# Fitting a nanobody to a helical face of a DUF1492 protein

How does a binder cover a hydrophobic patch that is surrounded by charges? Burying nonpolar side chains is favorable, but a charged group that loses its water needs a polar partner in return. This site on a DUF1492 domain-containing protein poses that problem: its helices display isoleucines and leucines among acidic and basic residues, with a short loop at one edge.

The target sequence: MTKKELQRIYLLDLRISADIKELEKLNSLKYSIRSPSDFGEKVQSSVRNDNDLIEKIVDLETKINRNISELINLREDYKKKISDVDEEYGILLNLRYIQCLKWHEIAKIMHRSVEMIYKMHGKALNLIKDL

The starting nanobody: AVQLQASGGGFVQPGGSLRLSCAASGFLFSLYAMGWFRQAPGKEREFVSAISPVTGETYYADSVKGRFTISRDNSKNTVYLQMNSLRAEDTATYYCAAKVGAVPLILEDADYWGQGTQVTVSS

The two are predicted to dock like this:
């Protein structure tokens, strides 16, 4: 396994998170348009915007659900592949690429300096490069 | 505004049961990872249980496996924690939490935290 492959979980989760935040904004606009106090003032503009907005919401929901399912499958696949890695290096890879922690958080959990965590990470990648 | 309102705590005898609820609003609940954490007086807050969005995969701390069951009802924007076979060591304030994305909420990196509900198991 390469570092690029391992980073797919992190990058996919960032995309999912950003898309959920965008969906929340779009849904907020939808409910604001449906407010009784706004309805009479925005009828013509709201009708056109509702169709475009609804289409964007449906497309984004579909994308999010597909990407969540893919991420969950990648996590299970990667957990299986790293399960045989030496205990300490396997823990590091899990915390970094499965749990998606920042380097300083990993250092706290493992009771190591961040510098030591970087050194261990390099060794861990070598242990899995042929998997 | 985001709200996580935990409820269902109380006093219970050892071996008893409680069901915690956490009602959510202000975010797209069905797409968030949800979790329960607890903190006893003088101790650090610790992970109890988590449930993933979409697939509903569940995760438990070793100390509660087989006794606690997490579930979610997306139609009610609510996550539950069924606590059976309660012990004195389960006495704590229980917090629900939410994190955007599909990574399970096992660490204390949640985006939103509830105020908590007290669970007291009498010794």
């Amino acid at each position: 396994m390469t570092k690029k492959e391992l980073q797919r979980i992190y990058l996919l989760d960032l995309r999912i998170s950003a898309d959920i935040k965008e969906l929340e904004k779009l849904n907020s606009l939808k409910y604001s348009i449906r407010s009784p106090s706004d309805f009479g003032e925005k009828v013509q503009s709201s009708v056109r915007n509702d169709n475009d907005l609804i289409e964007k919401i449906v497309d984004l929901e579909t994308k999010i659900n597909r990407n969540i399912s893919e991420l969950i499958n990648l996590r299970e696949d990667y957990k299986k592949k790293i399960s045989d890695v030496d205990e300490e290096y396997g823990i590091l890879l899990n915390l970094r690429y499965i749990q998606c922690l920042k380097w300083h958080e990993i250092a706290k959990i493992m009771h190591r300096s961040v510098e030591m965590i970087y050194k261990m990470h390099g060794k861990a990648l070598n242990l899995i490069k042929d998997l | 505004a985001v709200q996580l309102q935990a409820s269902g705590g109380g006093f219970v005898q050892p071996g008893g049961s409680l069901r915690l609820s956490c009602a959510a609003s202000g975010f797209l609940f069905s797409l968030y990872a949800m979790g329960w954490f607890r903190q006893a007086p003088g101790k650090e807050r610790e992970f109890v249980s988590a449930i993933s969005p979409v697939t509903g995969e569940t995760y438990y701390a070793d100390s509660v496996k087989g006794r606690f069951t997490i579930s979610r009802d997306n139609s009610k924007n609510t996550v539950y924690l069924q606590m059976n076979s309660l012990r004195a060591e389960d006495t704590a304030t229980y917090y629900c939490a939410a994190k955007v994305g599909a990574v399970p909420l096992i660490l204390e990196d949640a985006d939103y935290w509830g105020q908590g509900t007290q669970v007291t198991v009498s010794s």

Every structure and binding effect described here is computed, and none has been measured. Residues are numbered sequentially along each chain, without an antibody numbering scheme.

At the start, all three binding loops reach the target. In CDR1, L28, L31 and Y32 lie along the target helix bearing I20, L23 and E24. In CDR2, V54 and T55 meet target I68 and I72. CDR3 spans both helices and extends to target L101.

## CDR1, CDR3 and the helix around target I20

What does L28Y/A102K, which enlarges a side chain in both CDR1 and CDR3, do to the starting design? Predicted affinity falls. Binder L28 originally rests against target L23 and E24, while A102 sits against target I68 and L71 and hydrogen-bonds through its backbone to D13. The mutant cannot be placed reliably, so its contacts are unknown. A lysine among nonpolar groups is a plausible cost, but the bulky tyrosine may contribute too.

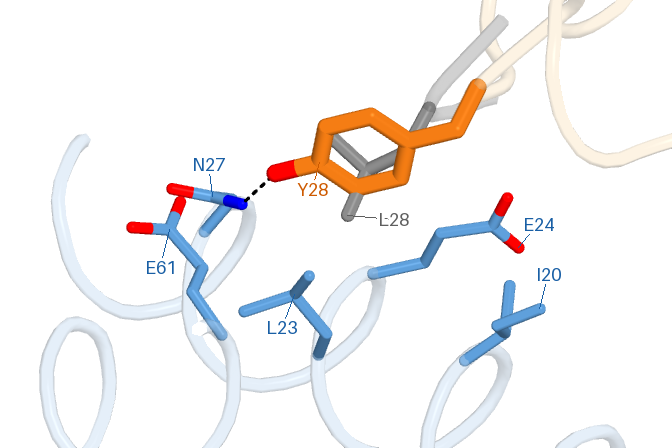
L28Y beside target L23, E24 and N27, with the old side chain in gray, the new one in orange and target residues in blue. Dashes in these pictures mark polar contacts in a single prediction; the text follows the consensus of the predictions, so the two can differ.

How does CDR1 respond to the smaller side chains of F27L/Y32H? The design is predicted to bind more weakly than the start. Binder F27 only grazes target E24, whereas Y32 lies against I20 and E24 and hydrogen-bonds to K21 and E24. Histidine has less reach than tyrosine, making position 32 the likelier cause, though there is no dependable model of the mutant complex to confirm this.

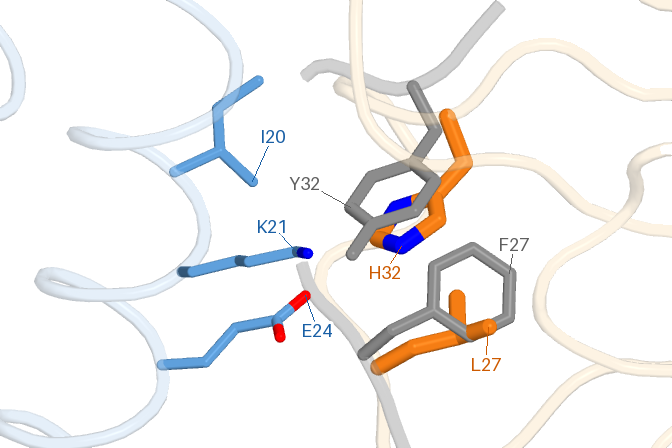
F27L and Y32H with target I20, K21 and E24.

What about Y32K/P104Q, which adds a charge to CDR1 and an amide to CDR3? It comes out behind the start in the prediction. The mutations remove the ring that covers target I20 and the proline that leans on target R75. Lysine could in principle pair with target E24, but the binding geometry is too uncertain to show what either new residue does.

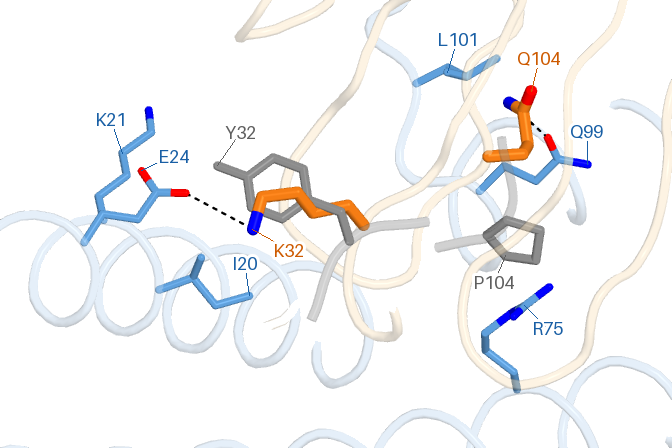
Y32K and P104Q with target I20, E24, R75 and Q99.

Where does L28K/V100Y rank against the start? It brings a large predicted loss. Binder L28 gives up a nonpolar side chain beside target L23, and V100, already nestled against target S17, I20 and K21, becomes much bulkier. Crowding against the helix is a reasonable guess, although no trustworthy arrangement emerges and the mutations cannot be judged separately.

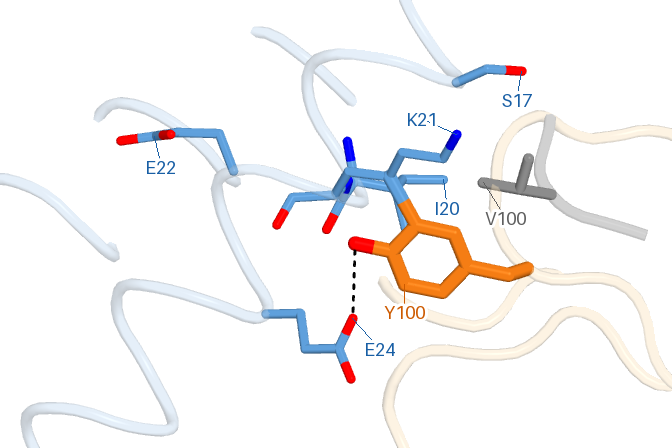
V100Y next to target S17, I20 and K21.

And if the same lysine is paired with a change at position 32, as in L28K/Y32V? The design is inferior to the start by the score. Valine is hydrophobic, but it is short and cannot make the tyrosine's hydrogen bonds to target K21 and E24. The leucine that meets target L23 is gone as well. The new contacts are again unresolved, and the start remains the best design so far.

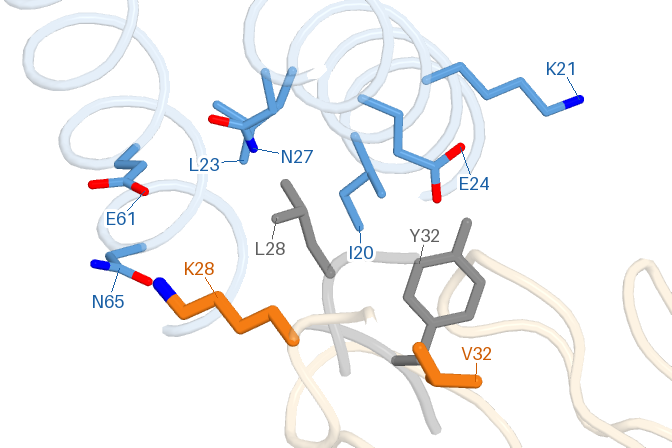
L28K and Y32V along target I20, K21, L23 and E24.

## CDR3 and CDR2 across the helices and the target loop

What follows when CDR3 takes two alanines, V100A/P104A? Predicted affinity rises, and both mutations are carried forward. Binder A100 keeps the valine's contacts with target S17 and I20, lets go of K21 and gains a backbone hydrogen bond to S17. Where P104 meets target R75, A104 only brushes Q99.

Elsewhere, binder E57 gains a salt bridge to target R75 and binder Y59 engages Q99, while binder L31 loses target I64 and Y32 loses its hydrogen bond to K21. The nanobody seems to settle differently, and neither alanine can be credited alone.

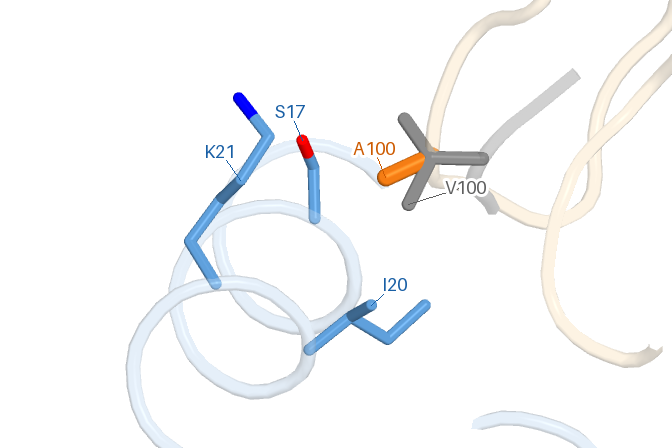
V100A against target S17, I20 and K21.

On this new background, how does E57W/A102K fare? It falls far behind in the prediction. Tryptophan cannot replace the salt bridges from binder E57 to target R75 and K79, and lysine puts a long, charged side chain where the backbone of A102 bonds to target D13. Either could be costly, but the mutant has no reliable binding geometry to inspect.

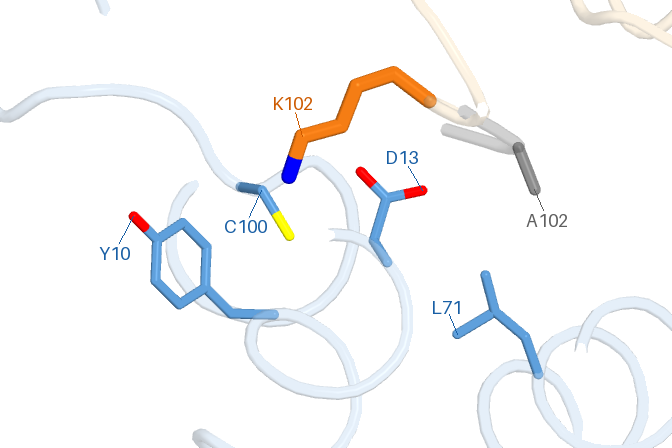
A102K laid onto the earlier design's pose, near target Y10, D13, L71 and C100.

What if that CDR3 alanine alone changes, to give A102L? The design is predicted to bind far more tightly and becomes the best design so far. Binder L102 retains the backbone hydrogen bond to target D13 and reaches I68, L71 and I72, which alanine does not steadily contact on this background. Here a single mutation earns the credit, probably because its branched hydrocarbon fills a nonpolar space without burying a charge.

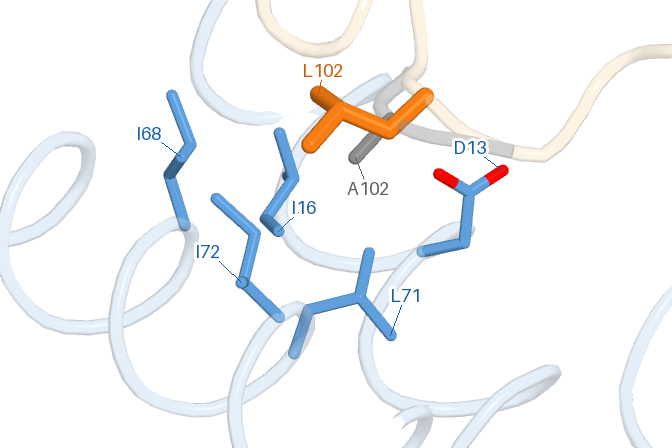
A102L among target D13, I16, I68, L71 and I72.

Farther along CDR3, what is the effect of L107S/D109E? It yields a predicted gain, and both mutations are kept. Neither old residue has a steady contact at this stage. Now binder S107 lightly touches target L101 and E105, and E109 lies along target K102 and forms a salt bridge with it. Glutamate's extra methylene may supply the necessary reach, though the serine could share in the gain.

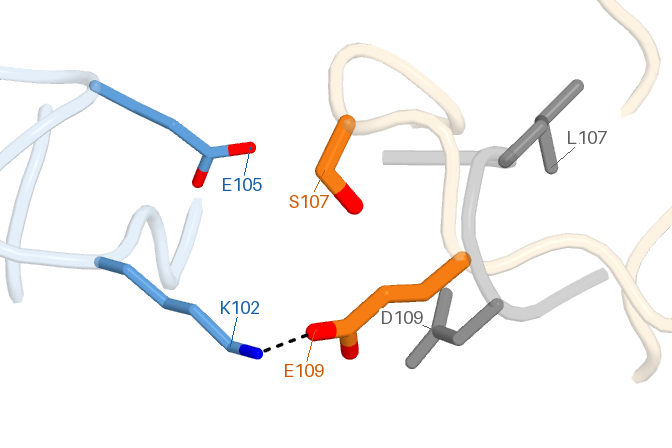
L107S and D109E near target K102 and E105.

## Side chains facing the helices

Y32K/T55V changes CDR1 and CDR2 together, so which way does the prediction move? Predicted affinity drops below that of the best design so far. Binder K32 forms a salt bridge with target E24, but the tyrosine's packing against I20 and E24 disappears. V55 meets target I72 much as threonine does, and target K21 trades packing with binder D111 for packing with A100. An exposed ion pair seems a poor exchange for the ring, although T55V is not tested alone.

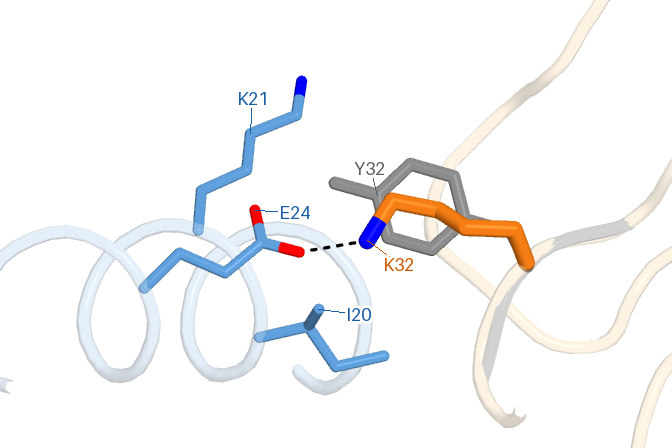
Y32K facing target I20, K21 and E24.

What does a polar ring do in the middle of CDR3, in V103H? The result is a predicted loss. Binder V103 contacts target D13 and C100, with a backbone hydrogen bond to D13. Histidine also bonds to D13 but exchanges C100 for Q99, and binder A104, I106 and S107 gain contacts with target Q99 or E105. Meanwhile, binder E57 and Y59 lose their bonds to target R75, and Y59 comes off Q99. The local additions apparently fail to repay the disturbance to CDR2.

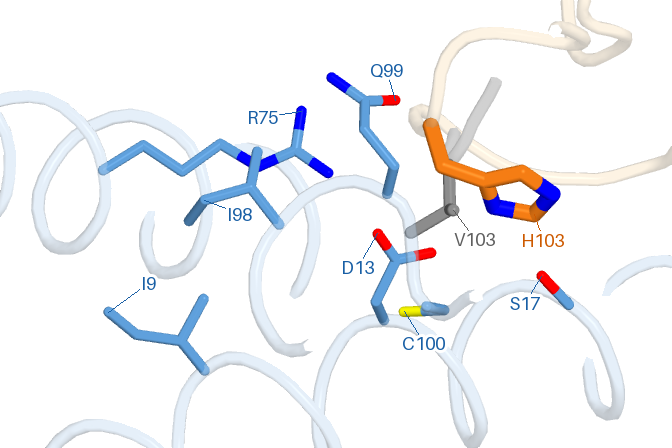
V103H with target D13, R75, Q99 and C100.

What happens when E57H/D111N removes two negative charges from the nanobody? Binding is predicted to weaken. Binder E57 pairs with target R75 and K79 despite lying near the like charge of E76, whereas H57 only skims K79. In CDR3, N111 stays against target K21 but lacks the aspartate's salt bridge. The lost attractions probably outweigh any relief from repulsion.

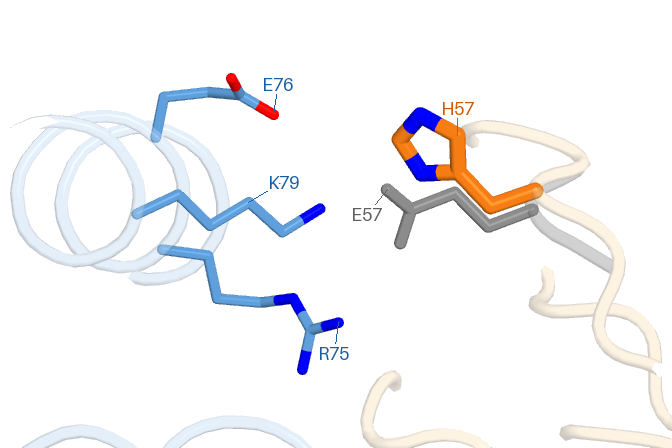
E57H beside target R75, E76 and K79.

## The margins of the site and the region around target E24

How do two lysines at the margins, F27K/S107K, compare with the best design so far? Predicted affinity falls sharply. Binder F27 hardly meets target E24, while K27 packs and hydrogen-bonds with target Y31 but approaches the positive charge of target K30. Binder L28 also loses its backbone bond to E24. At the other edge, K107 replaces serine's light contacts with a hydrogen bond to the backbone of target C100. Repulsion and a displaced CDR1 could explain the loss, though K107 may add to it.

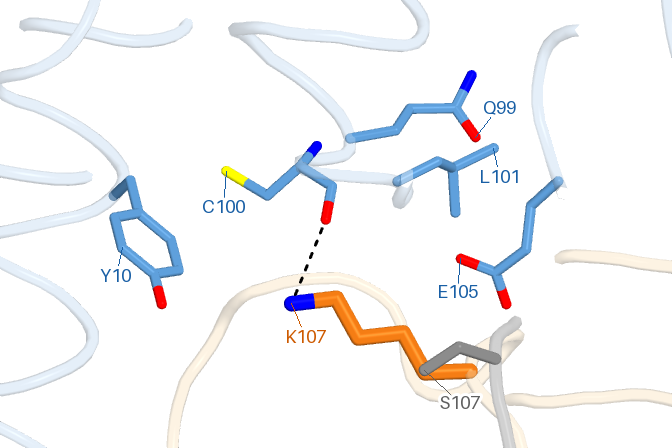
S107K near target Q99, C100, L101 and E105.

What comes of changing two CDR3 neighbors with S107N/E108A? Predicted affinity is essentially unchanged, and the mutations are not kept. Binder N107 sits more firmly against target E105 than serine does, while A108 loses the glutamate's faint contact with that residue. These effects may be small, or they may cancel.

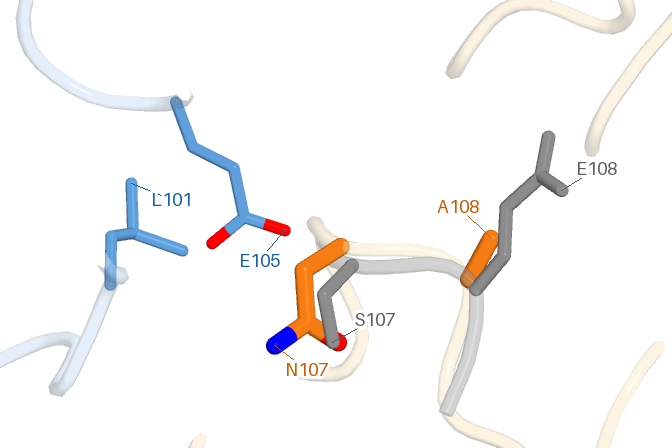
S107N and E108A with target L101 and E105.

How does the prediction respond when Y59N/S107G shortens side chains in CDR2 and CDR3? It stays about level, so the best design so far stands. Binder Y59 hydrogen-bonds to target R75 and rests on Q99, whereas N59 only grazes Q99. G107 keeps the serine's light contacts. Binder V103 now meets target Q99, which may make up for some of what the tyrosine supplies.

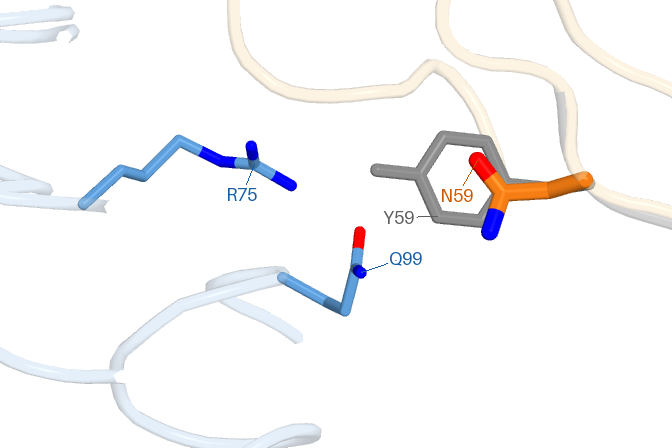
Y59N beside target R75 and Q99.

What is the balance when Y32N/D111E shrinks one side chain and lengthens another? The design is far inferior by the score. Binder N32 scarcely reaches target E24, losing both the hydrogen bond and the cover over I20. E111 preserves the salt bridge to target K21 but no longer packs against it. The missing ring is the likelier cause, in keeping with the other replacements of Y32, though none is made in isolation.

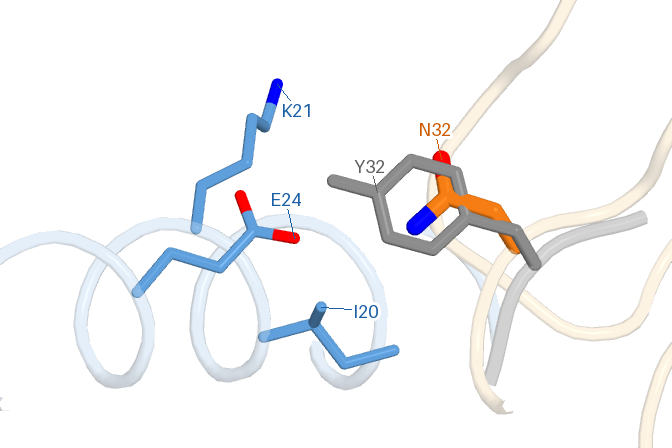
Y32N opposite target I20, K21 and E24.

## The whole interface

The best design overall carries V100A/A102L/P104A/L107S/D109E. It is predicted to bind far more tightly than the start, and its interface is modelled with confidence.

Its sequence: AVQLQASGGGFVQPGGSLRLSCAASGFLFSLYAMGWFRQAPGKEREFVSAISPVTGETYYADSVKGRFTISRDNSKNTVYLQMNSLRAEDTATYYCAAKAGLVALISEEADYWGQGTQVTVSS

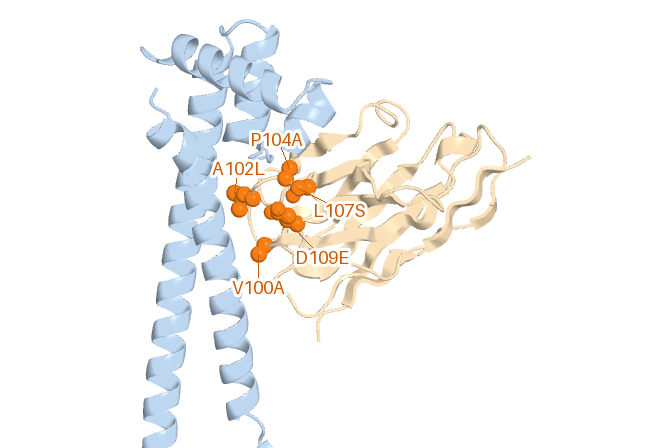
The final complex, with the target in pale blue, the binder in pale orange and side chains that differ from the start as orange spheres.

So what does this target want? At the center, the predictions favor nonpolar side chains of suitable size. The clearest case is leucine at binder position 102, against target I68, L71 and I72. Beside it, valine is preferred to histidine at 103, and alanines at 100 and 104 are favored as a pair. This stretch of CDR3 also offers backbone hydrogen bonds to target D13 and S17. In CDR1, the favored designs keep L28 against target L23 and keep Y32, which both covers target I20 and bonds to E24.

Around that center, the predictions favor acidic residues facing the target's bases: binder E57 with target R75 and K79, E109 with K102, and D111 with K21. Binder positions 59, 107 and 108 appear more tolerant, at least of the small, neutral replacements tried.

The changes to avoid are inferred mostly from paired mutations: lysine at binder position 27, 28 or 102, a bulky ring at 100, replacement of Y32, and removal of the acids that form salt bridges. In these predictions, a new polar contact is seldom worth having if it displaces the packing and charge pairs already in place.